The target was a CBS domain-containing protein from Alphaproteobacteria.

Target sequence: MYRIYSAPAGAEDIPPLERDRLLHKDVADMDEAIGWAAHMSRTGHAVLLIEGDDGTSLGAGEIASALRQRMS

Starting minibinder sequence: SRRELEELARTLLEMAKGDPEAERLAREIIRGYEEADREGKLEETMLKFARMAARTDSPKEHIILQAAVVMIYRIIKARERAAQ

Co-folded model of the target and the binder:
């Protein structure tokens, strides 16, 4: 189980704790998480963090790198 | 208020324009907001929409639901500031 934290355009001023509580997507595996992150990025959302119950933690820079590799 | 409702409805319906499933969701959100506002349950309803966005398999539904969550959050916070 993975959780993607994001911010739609214009929501960047919402405090981080509230963003985490309100603005997330839950998926079964990492491939789905990266696919959703790609969709969110294409629609102008900031993709901030991916966490997994396996201990995975990808920050925004790591996510951006993963999306660039996927595009190739 | 009336202005808050009209602005939320206009935004969601424009986002859903041309997609009957998305339009149905937008109208359900608008109705849910109206009822929640009348009953003083906006926060509960915002959280319900946030859970729906977290679980949906539809990219279009996700975008619409998160837009609703953001707009309702801002309505709640604006009212809290006005009450201080």
């Amino acid at each position: 189980m993975y959780r993607i934290y994001s911010a739609p355009a214009g929501a960047e001023d919402i405090p981080p704790l509230e963003r985490d509580r309100l603005l997330h997507k839950d998926v079964a595996d990492m491939d789905e998480a990266i696919g959703w992150a790609a969709h969110m990025s294409r629609t102008g959302h900031a993709v901030l963090l991916i966490e997994g119950d396996d201990g995975t933690s990808l920050g925004a820079g790591e996510i951006a790198s993963a999306l660039r590799q996927r595009m190739s | 208020s009336r202005r808050e409702l009209e602005e939320l409805a206009r935004t969601l319906l424009e986002m859903a324009k041309g997609d009957p499933e998305a339009e149905r969701l937008a109208r359900e959100i608008i109705r849910g907001y109206e009822e929640a506002d009348r009953e003083g349950k906006l926060e509960e309803t915002m959280l319900k929409f946030a859970r729906m966005a977290a679980r949906t398999d539809s990219p279009k539904e996700h975008i619409i639901l998160q837009a609703a969550v953001v707009m309702i959050y801002r309505i709640i916070k604006a009212r809290e500031r006005a009450a201080q």

Every structure and binding outcome here was predicted by computer, and none was measured.

The first design made the edits Q66M and V70N, and the predicted binding call was a large loss against the starting sequence, our current lead. On the binder's fourth helix, Gln66 had rested against the target's Pro8 and Leu23, and Val70 against its Ala11, Ile14 and Leu23. The variant could not be placed reliably on the target. A polar asparagine may have suited that greasy patch poorly, but the two edits shared the result.

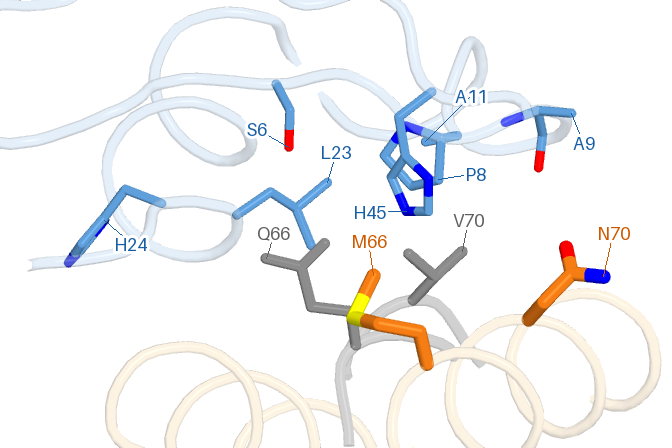
Q66M and V70N near the target's Pro8, Ala11 and Leu23, with old side chains gray, new ones orange and target residues blue. Throughout, dashed lines are the polar contacts of just the one model drawn; some don't hold up in repeat predictions, and the text doesn't count them.

The design with A50G and R55G, both in the third helix, was predicted to bind less avidly than the current lead. The binder's Ala50 had leaned on the target's Leu22, which glycine only grazed, while position 55 just brushed the target's Lys25 before and after. The salt bridge from binder Glu43 to target Arg21 also disappeared. Glycines may have loosened the helix as well as thinning its contact.

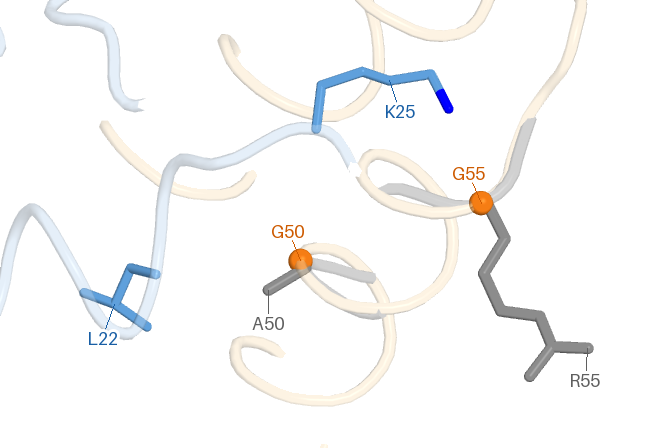
A50G and R55G beside the target's Leu22 and Lys25.

Next came A54G with I63V, which we can think of as a predicted downgrade to binding. The binder's Ala54 had touched the target's His24 and made backbone hydrogen bonds to its Lys25 and Asp26; glycine kept only the bond to Lys25. Binder position 63 held on to the target's Thr43 but no longer reached its His39. Either trimmed side chain could have been responsible.

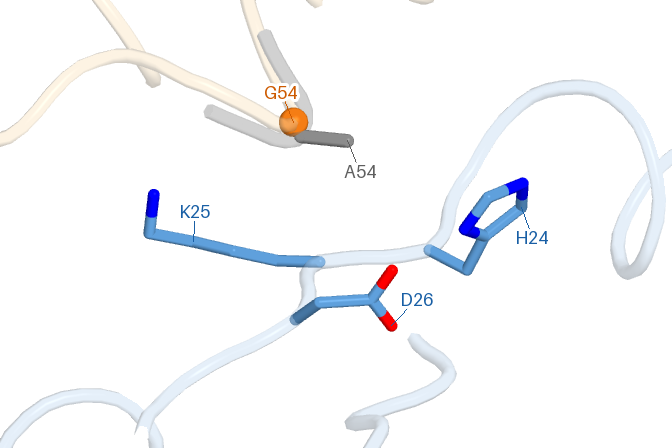
A54G with the target's His24, Lys25 and Asp26.

With the current lead as the baseline, M46F sharply lowered predicted affinity. Both side chains, in the binder's third helix, lay against the target's Leu22, but with phenylalanine the bridge from binder Glu43 to target Arg21 was gone. Perhaps a rigid ring fitted badly where flexible methionine could adapt; the contacts alone did not explain so large a drop.

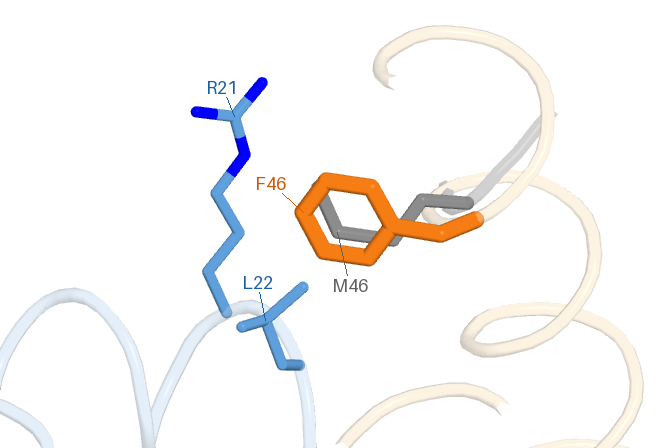
M46F next to the target's Arg21 and Leu22.

In terms of predicted binding, E43D with I63M was neither a gain nor a loss. The shorter aspartate on the binder gave up the salt bridge to the target's Arg21, and methionine kept the target's Thr43 while losing its His39. Apparently neither lost contact was essential.

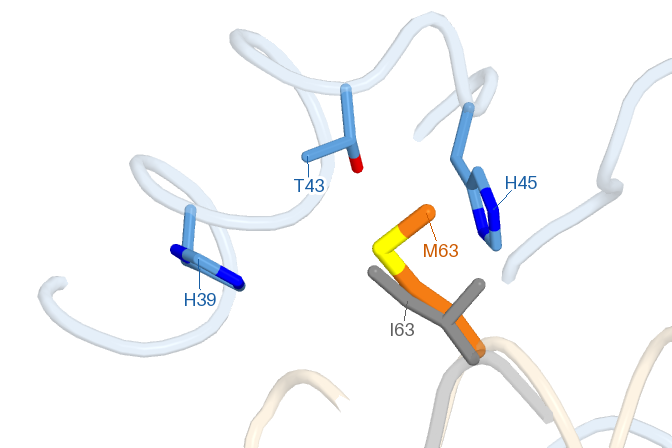
I63M among the target's His39, Thr43 and His45.

For P59G with I63T, the computed binding call was a heavy loss. The binder's Pro59 had sat against the target's Trp36 and His39, and its Ile63 against the target's His39 and Thr43. No dependable bound arrangement emerged for the variant. Together the edits stripped nonpolar surface from the start of the fourth helix, plausibly leaving too little to hold the target helix opposite.

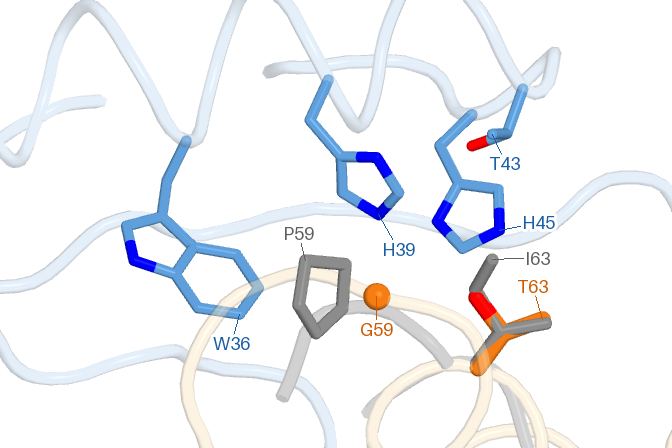
P59G and I63T, laid onto the earlier design's pose, with the target's Trp36, His39 and Thr43.

The Q66R design was expected to bind far less avidly than the current lead. In place of glutamine's contacts with the target's Pro8 and Leu23, arginine touched its Leu23 and Met40 and hydrogen-bonded to its Ser6, backbone included. Meanwhile, binder Glu43 parted from target Arg21, and binder Ile63 from target His39. The new bonds probably could not pay for fitting a long, charged side chain into this partly nonpolar site.

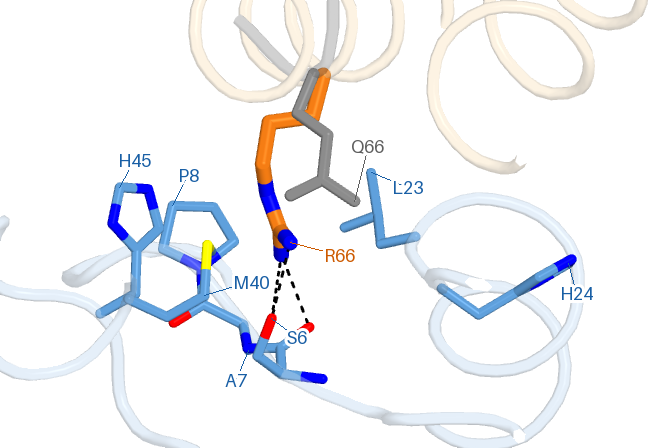
Q66R amid the target's Ser6, Pro8, Leu23 and Met40.

We can think of E43D on its own as a neutral edit for predicted binding. The binder's aspartate again made no lasting contact, so the bridge to the target's Arg21 appeared dispensable, as salt bridges exposed to water often are. Its disappearance was therefore unlikely to explain the earlier losses.

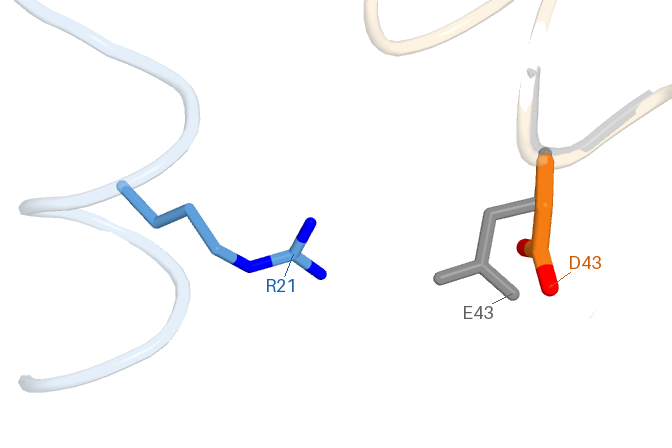
E43D and the target's Arg21.

Taking the current lead as the baseline, A54P greatly lowered computed affinity. Proline kept the backbone bonds to the target's Lys25 and Asp26 and touched both residues as well as its His24. Elsewhere, binder His62 gained a hydrogen bond to the backbone of target His24, while the bridge to target Arg21 vanished. These contacts did not account for the drop. Proline lacks a backbone amide hydrogen and may have strained the end of the third helix.

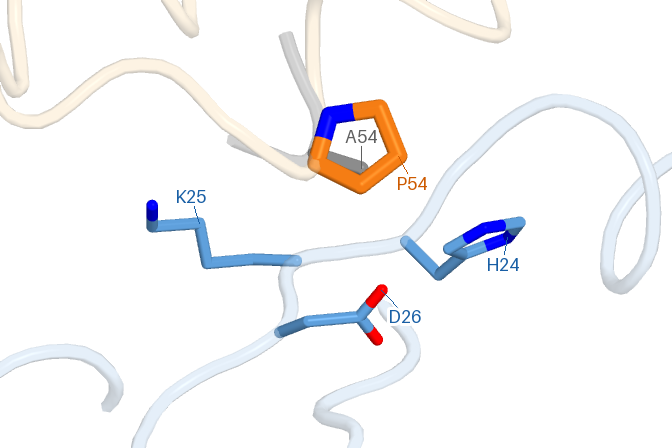
A54P against the target's His24, Lys25 and Asp26.

In terms of predicted binding, P59I was an improvement over the current lead. Isoleucine met the same target residues as proline, Trp36 and His39, and its branched hydrocarbon may have covered their rings better. In the binder nearby, Arg55 gained a backbone hydrogen bond to the target's Lys25, and Asp57 a salt bridge to that same lysine. The binder's Ile63 traded the target's His39 for its His45. This design became the current lead, so P59I was carried forward.

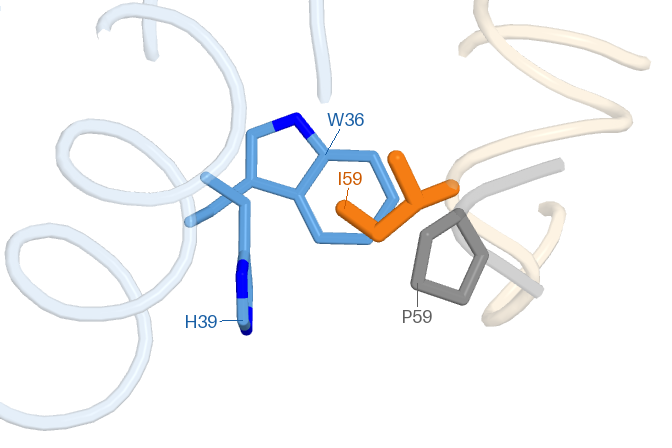
P59I facing the target's Trp36 and His39.

The predicted binding call for A50L with Q66E was a large loss. Leucine stayed on the target's Leu22, and glutamate added the target's Pro8 and a hydrogen bond with its His45 to the existing Leu23 contact. However, binder Ala54 came away from target His24, and binder Val69 from target Leu23. Extra bulk at position 50, a partly buried charge at 66, or both could have been the cause.

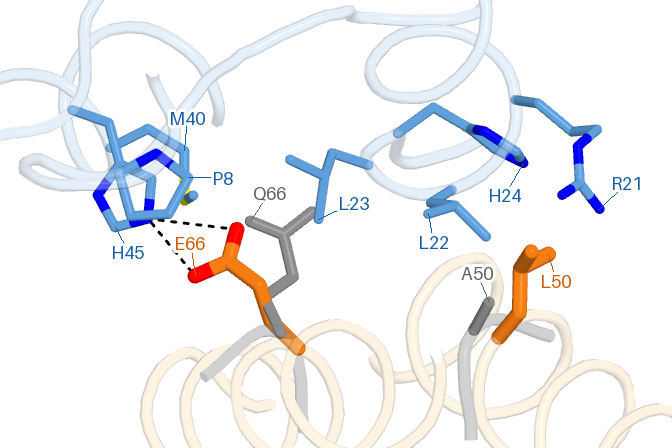
A50L and Q66E with the target's Pro8, Leu22, Leu23 and His45.

The design carrying T56V and I63A was predicted to bind less avidly than the current lead. In the binder's loop, valine preserved threonine's backbone bond to the target's Lys25, although the neighboring bonds from binder Arg55 and Asp57 were lost. Alanine reached neither Thr43 nor His45 on the target, and binder His62 left target Met40. The gap at position 63 was a plausible cause, though the loop edit may have contributed.

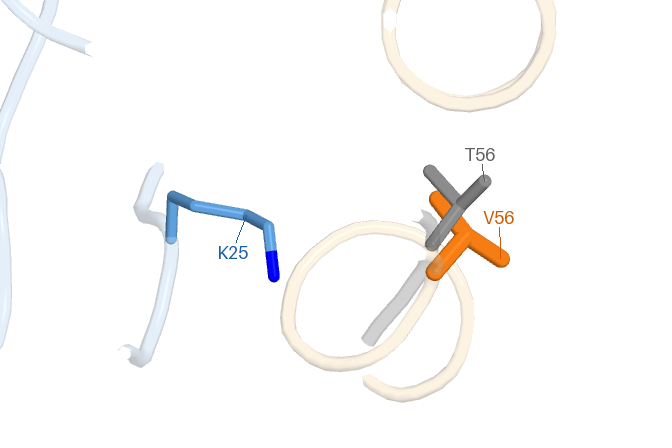
T56V beside the target's Lys25.

We can think of H62F with V69A as a major downgrade to modelled binding. Phenylalanine touched the same target residues as histidine, namely Lys25, Trp36 and Met40, but offered no polar ring atoms. Alanine abandoned valine's contacts with the target's Leu22 and Leu23, and binder Arg55 and Asp57 released target Lys25. Uncovering those leucines looked costly, yet neither edit was tested alone.

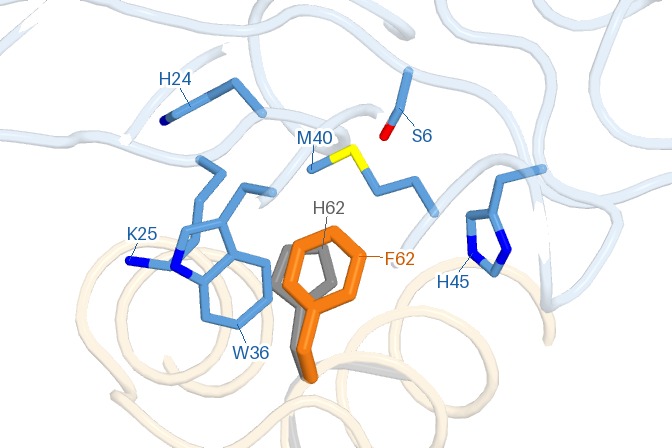
H62F among the target's Lys25, Trp36 and Met40.

Against the current lead, R74H kept predicted affinity at about baseline. Histidine, farther along the fourth helix, retained the hydrogen bond to the backbone of the target's Gly10 but gave up the salt bridge to its Asp13. Binder Val70 exchanged the target's Pro8 and Ile14 for its Gly10. Here was another charge pair that seemed expendable.

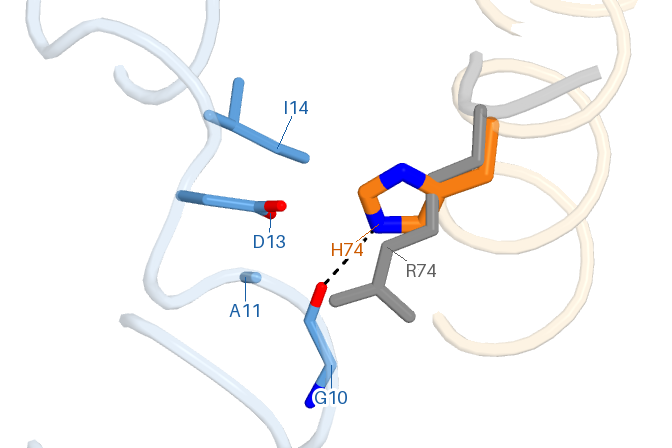
R74H near the target's Gly10 and Asp13.

For expected binding, E34D was neither a step forward nor a step back. This position on the binder's second helix had no steady contact with the target in either form, and the edit conserved its charge.

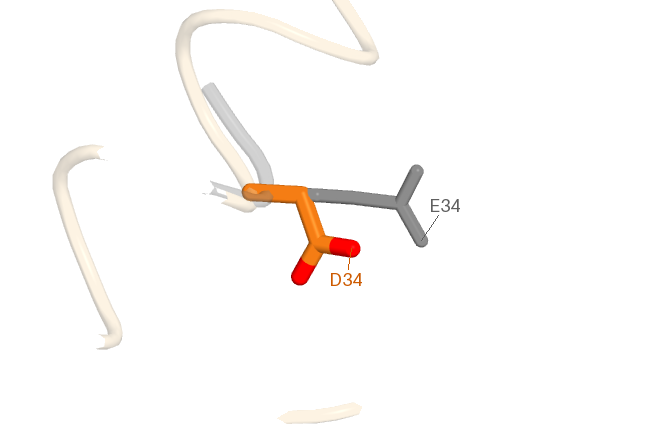
E34D, with no target residue close enough to be drawn.

The computed binding call for V70L was essentially no change. The binder's valine had touched the target's Pro8, Ile14 and Leu23, whereas leucine touched its Ala11 and Ile14. The patch seemed to accept either aliphatic side chain, trading some contacts for others.

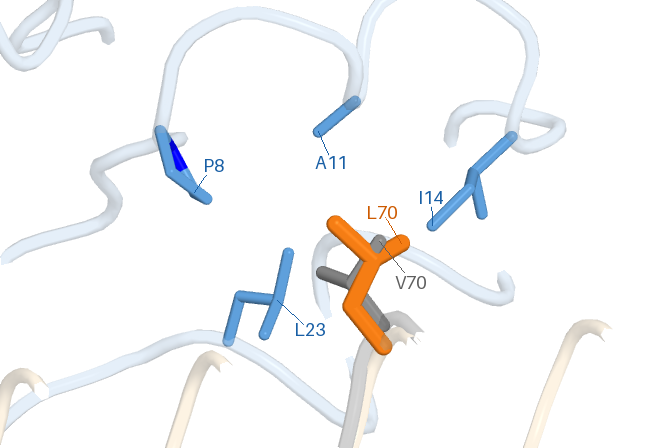
V70L with the target's Pro8, Ala11, Ile14 and Leu23.

The Q66H design was expected to bind about as well as the current lead. Histidine kept the target's Leu23 and added its His24, while binder Arg55 and Asp57 lost their bonds to target Lys25. Like glutamine, histidine is polar, moderate in size and mostly uncharged, which may explain why it was tolerated where arginine was not.

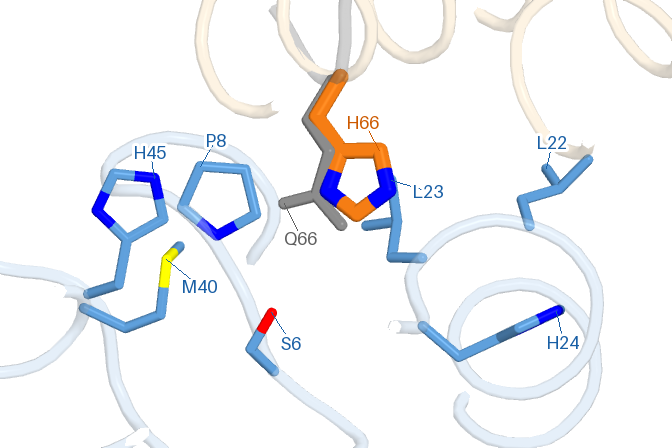
Q66H beside the target's Leu23 and His24.

We can think of I63F with R74H as an upgrade to predicted binding. Phenylalanine kept the target's Thr43 and His45 and also reached its Met40, while histidine again held the backbone of target Gly10 without the Asp13 bridge. Binder Gln66 gained a hydrogen bond to target Ser6. That accompanied some apparent costs: binder Arg55 and Asp57 let go of target Lys25, and Asp57 lay near the target's like-charged Glu32. Since R74H alone had been neutral, the broad ring at position 63 was the likelier source of the gain. Both edits were kept.

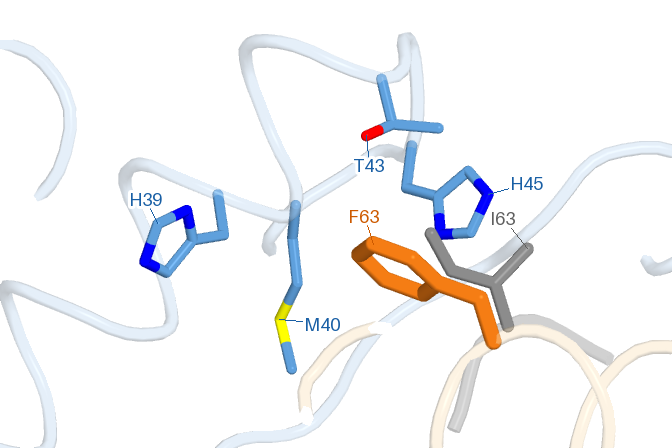
I63F among the target's Met40, Thr43 and His45.

That design, combining P59I, I63F and R74H, was the best overall and was predicted to bind far better than the starting one, with a confidently modelled interface.

Final sequence: SRRELEELARTLLEMAKGDPEAERLAREIIRGYEEADREGKLEETMLKFARMAARTDSIKEHFILQAAVVMIYHIIKARERAAQ

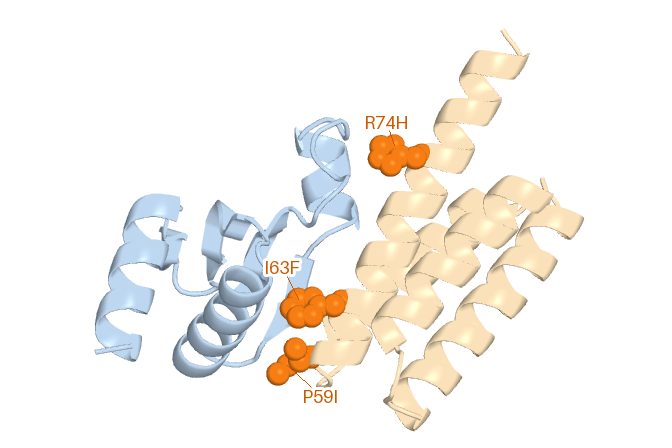
The whole final complex, with the target pale blue, the binder pale orange and side chains that differ from the start as orange spheres.

So what did this target want? The predictions favored substantial nonpolar side chains early in the binder's fourth helix: isoleucine at 59 against the target's Trp36 and His39, and phenylalanine at 63 against its Met40, Thr43 and His45. They favored uncharged, polar glutamine or histidine at binder position 66, and valine or leucine at 70. The binder's His62 and Val69 were worth keeping, although the evidence came from a paired edit.

Along the third helix, the predictions favored the binder's flexible Met46 and small Ala50 against the target's Leu22, with binder Ala54 and Thr56 making backbone bonds to the target strand around Lys25. Salt bridges to the target's Arg21, Asp13 and Lys25 appeared optional. The edits to avoid were phenylalanine at binder position 46, proline at 54 and arginine at 66. With less certainty, because they came in pairs, the predictions also disfavored interface glycines, small residues at 63 or 69, leucine at 50, glutamate or methionine at 66, and asparagine at 70.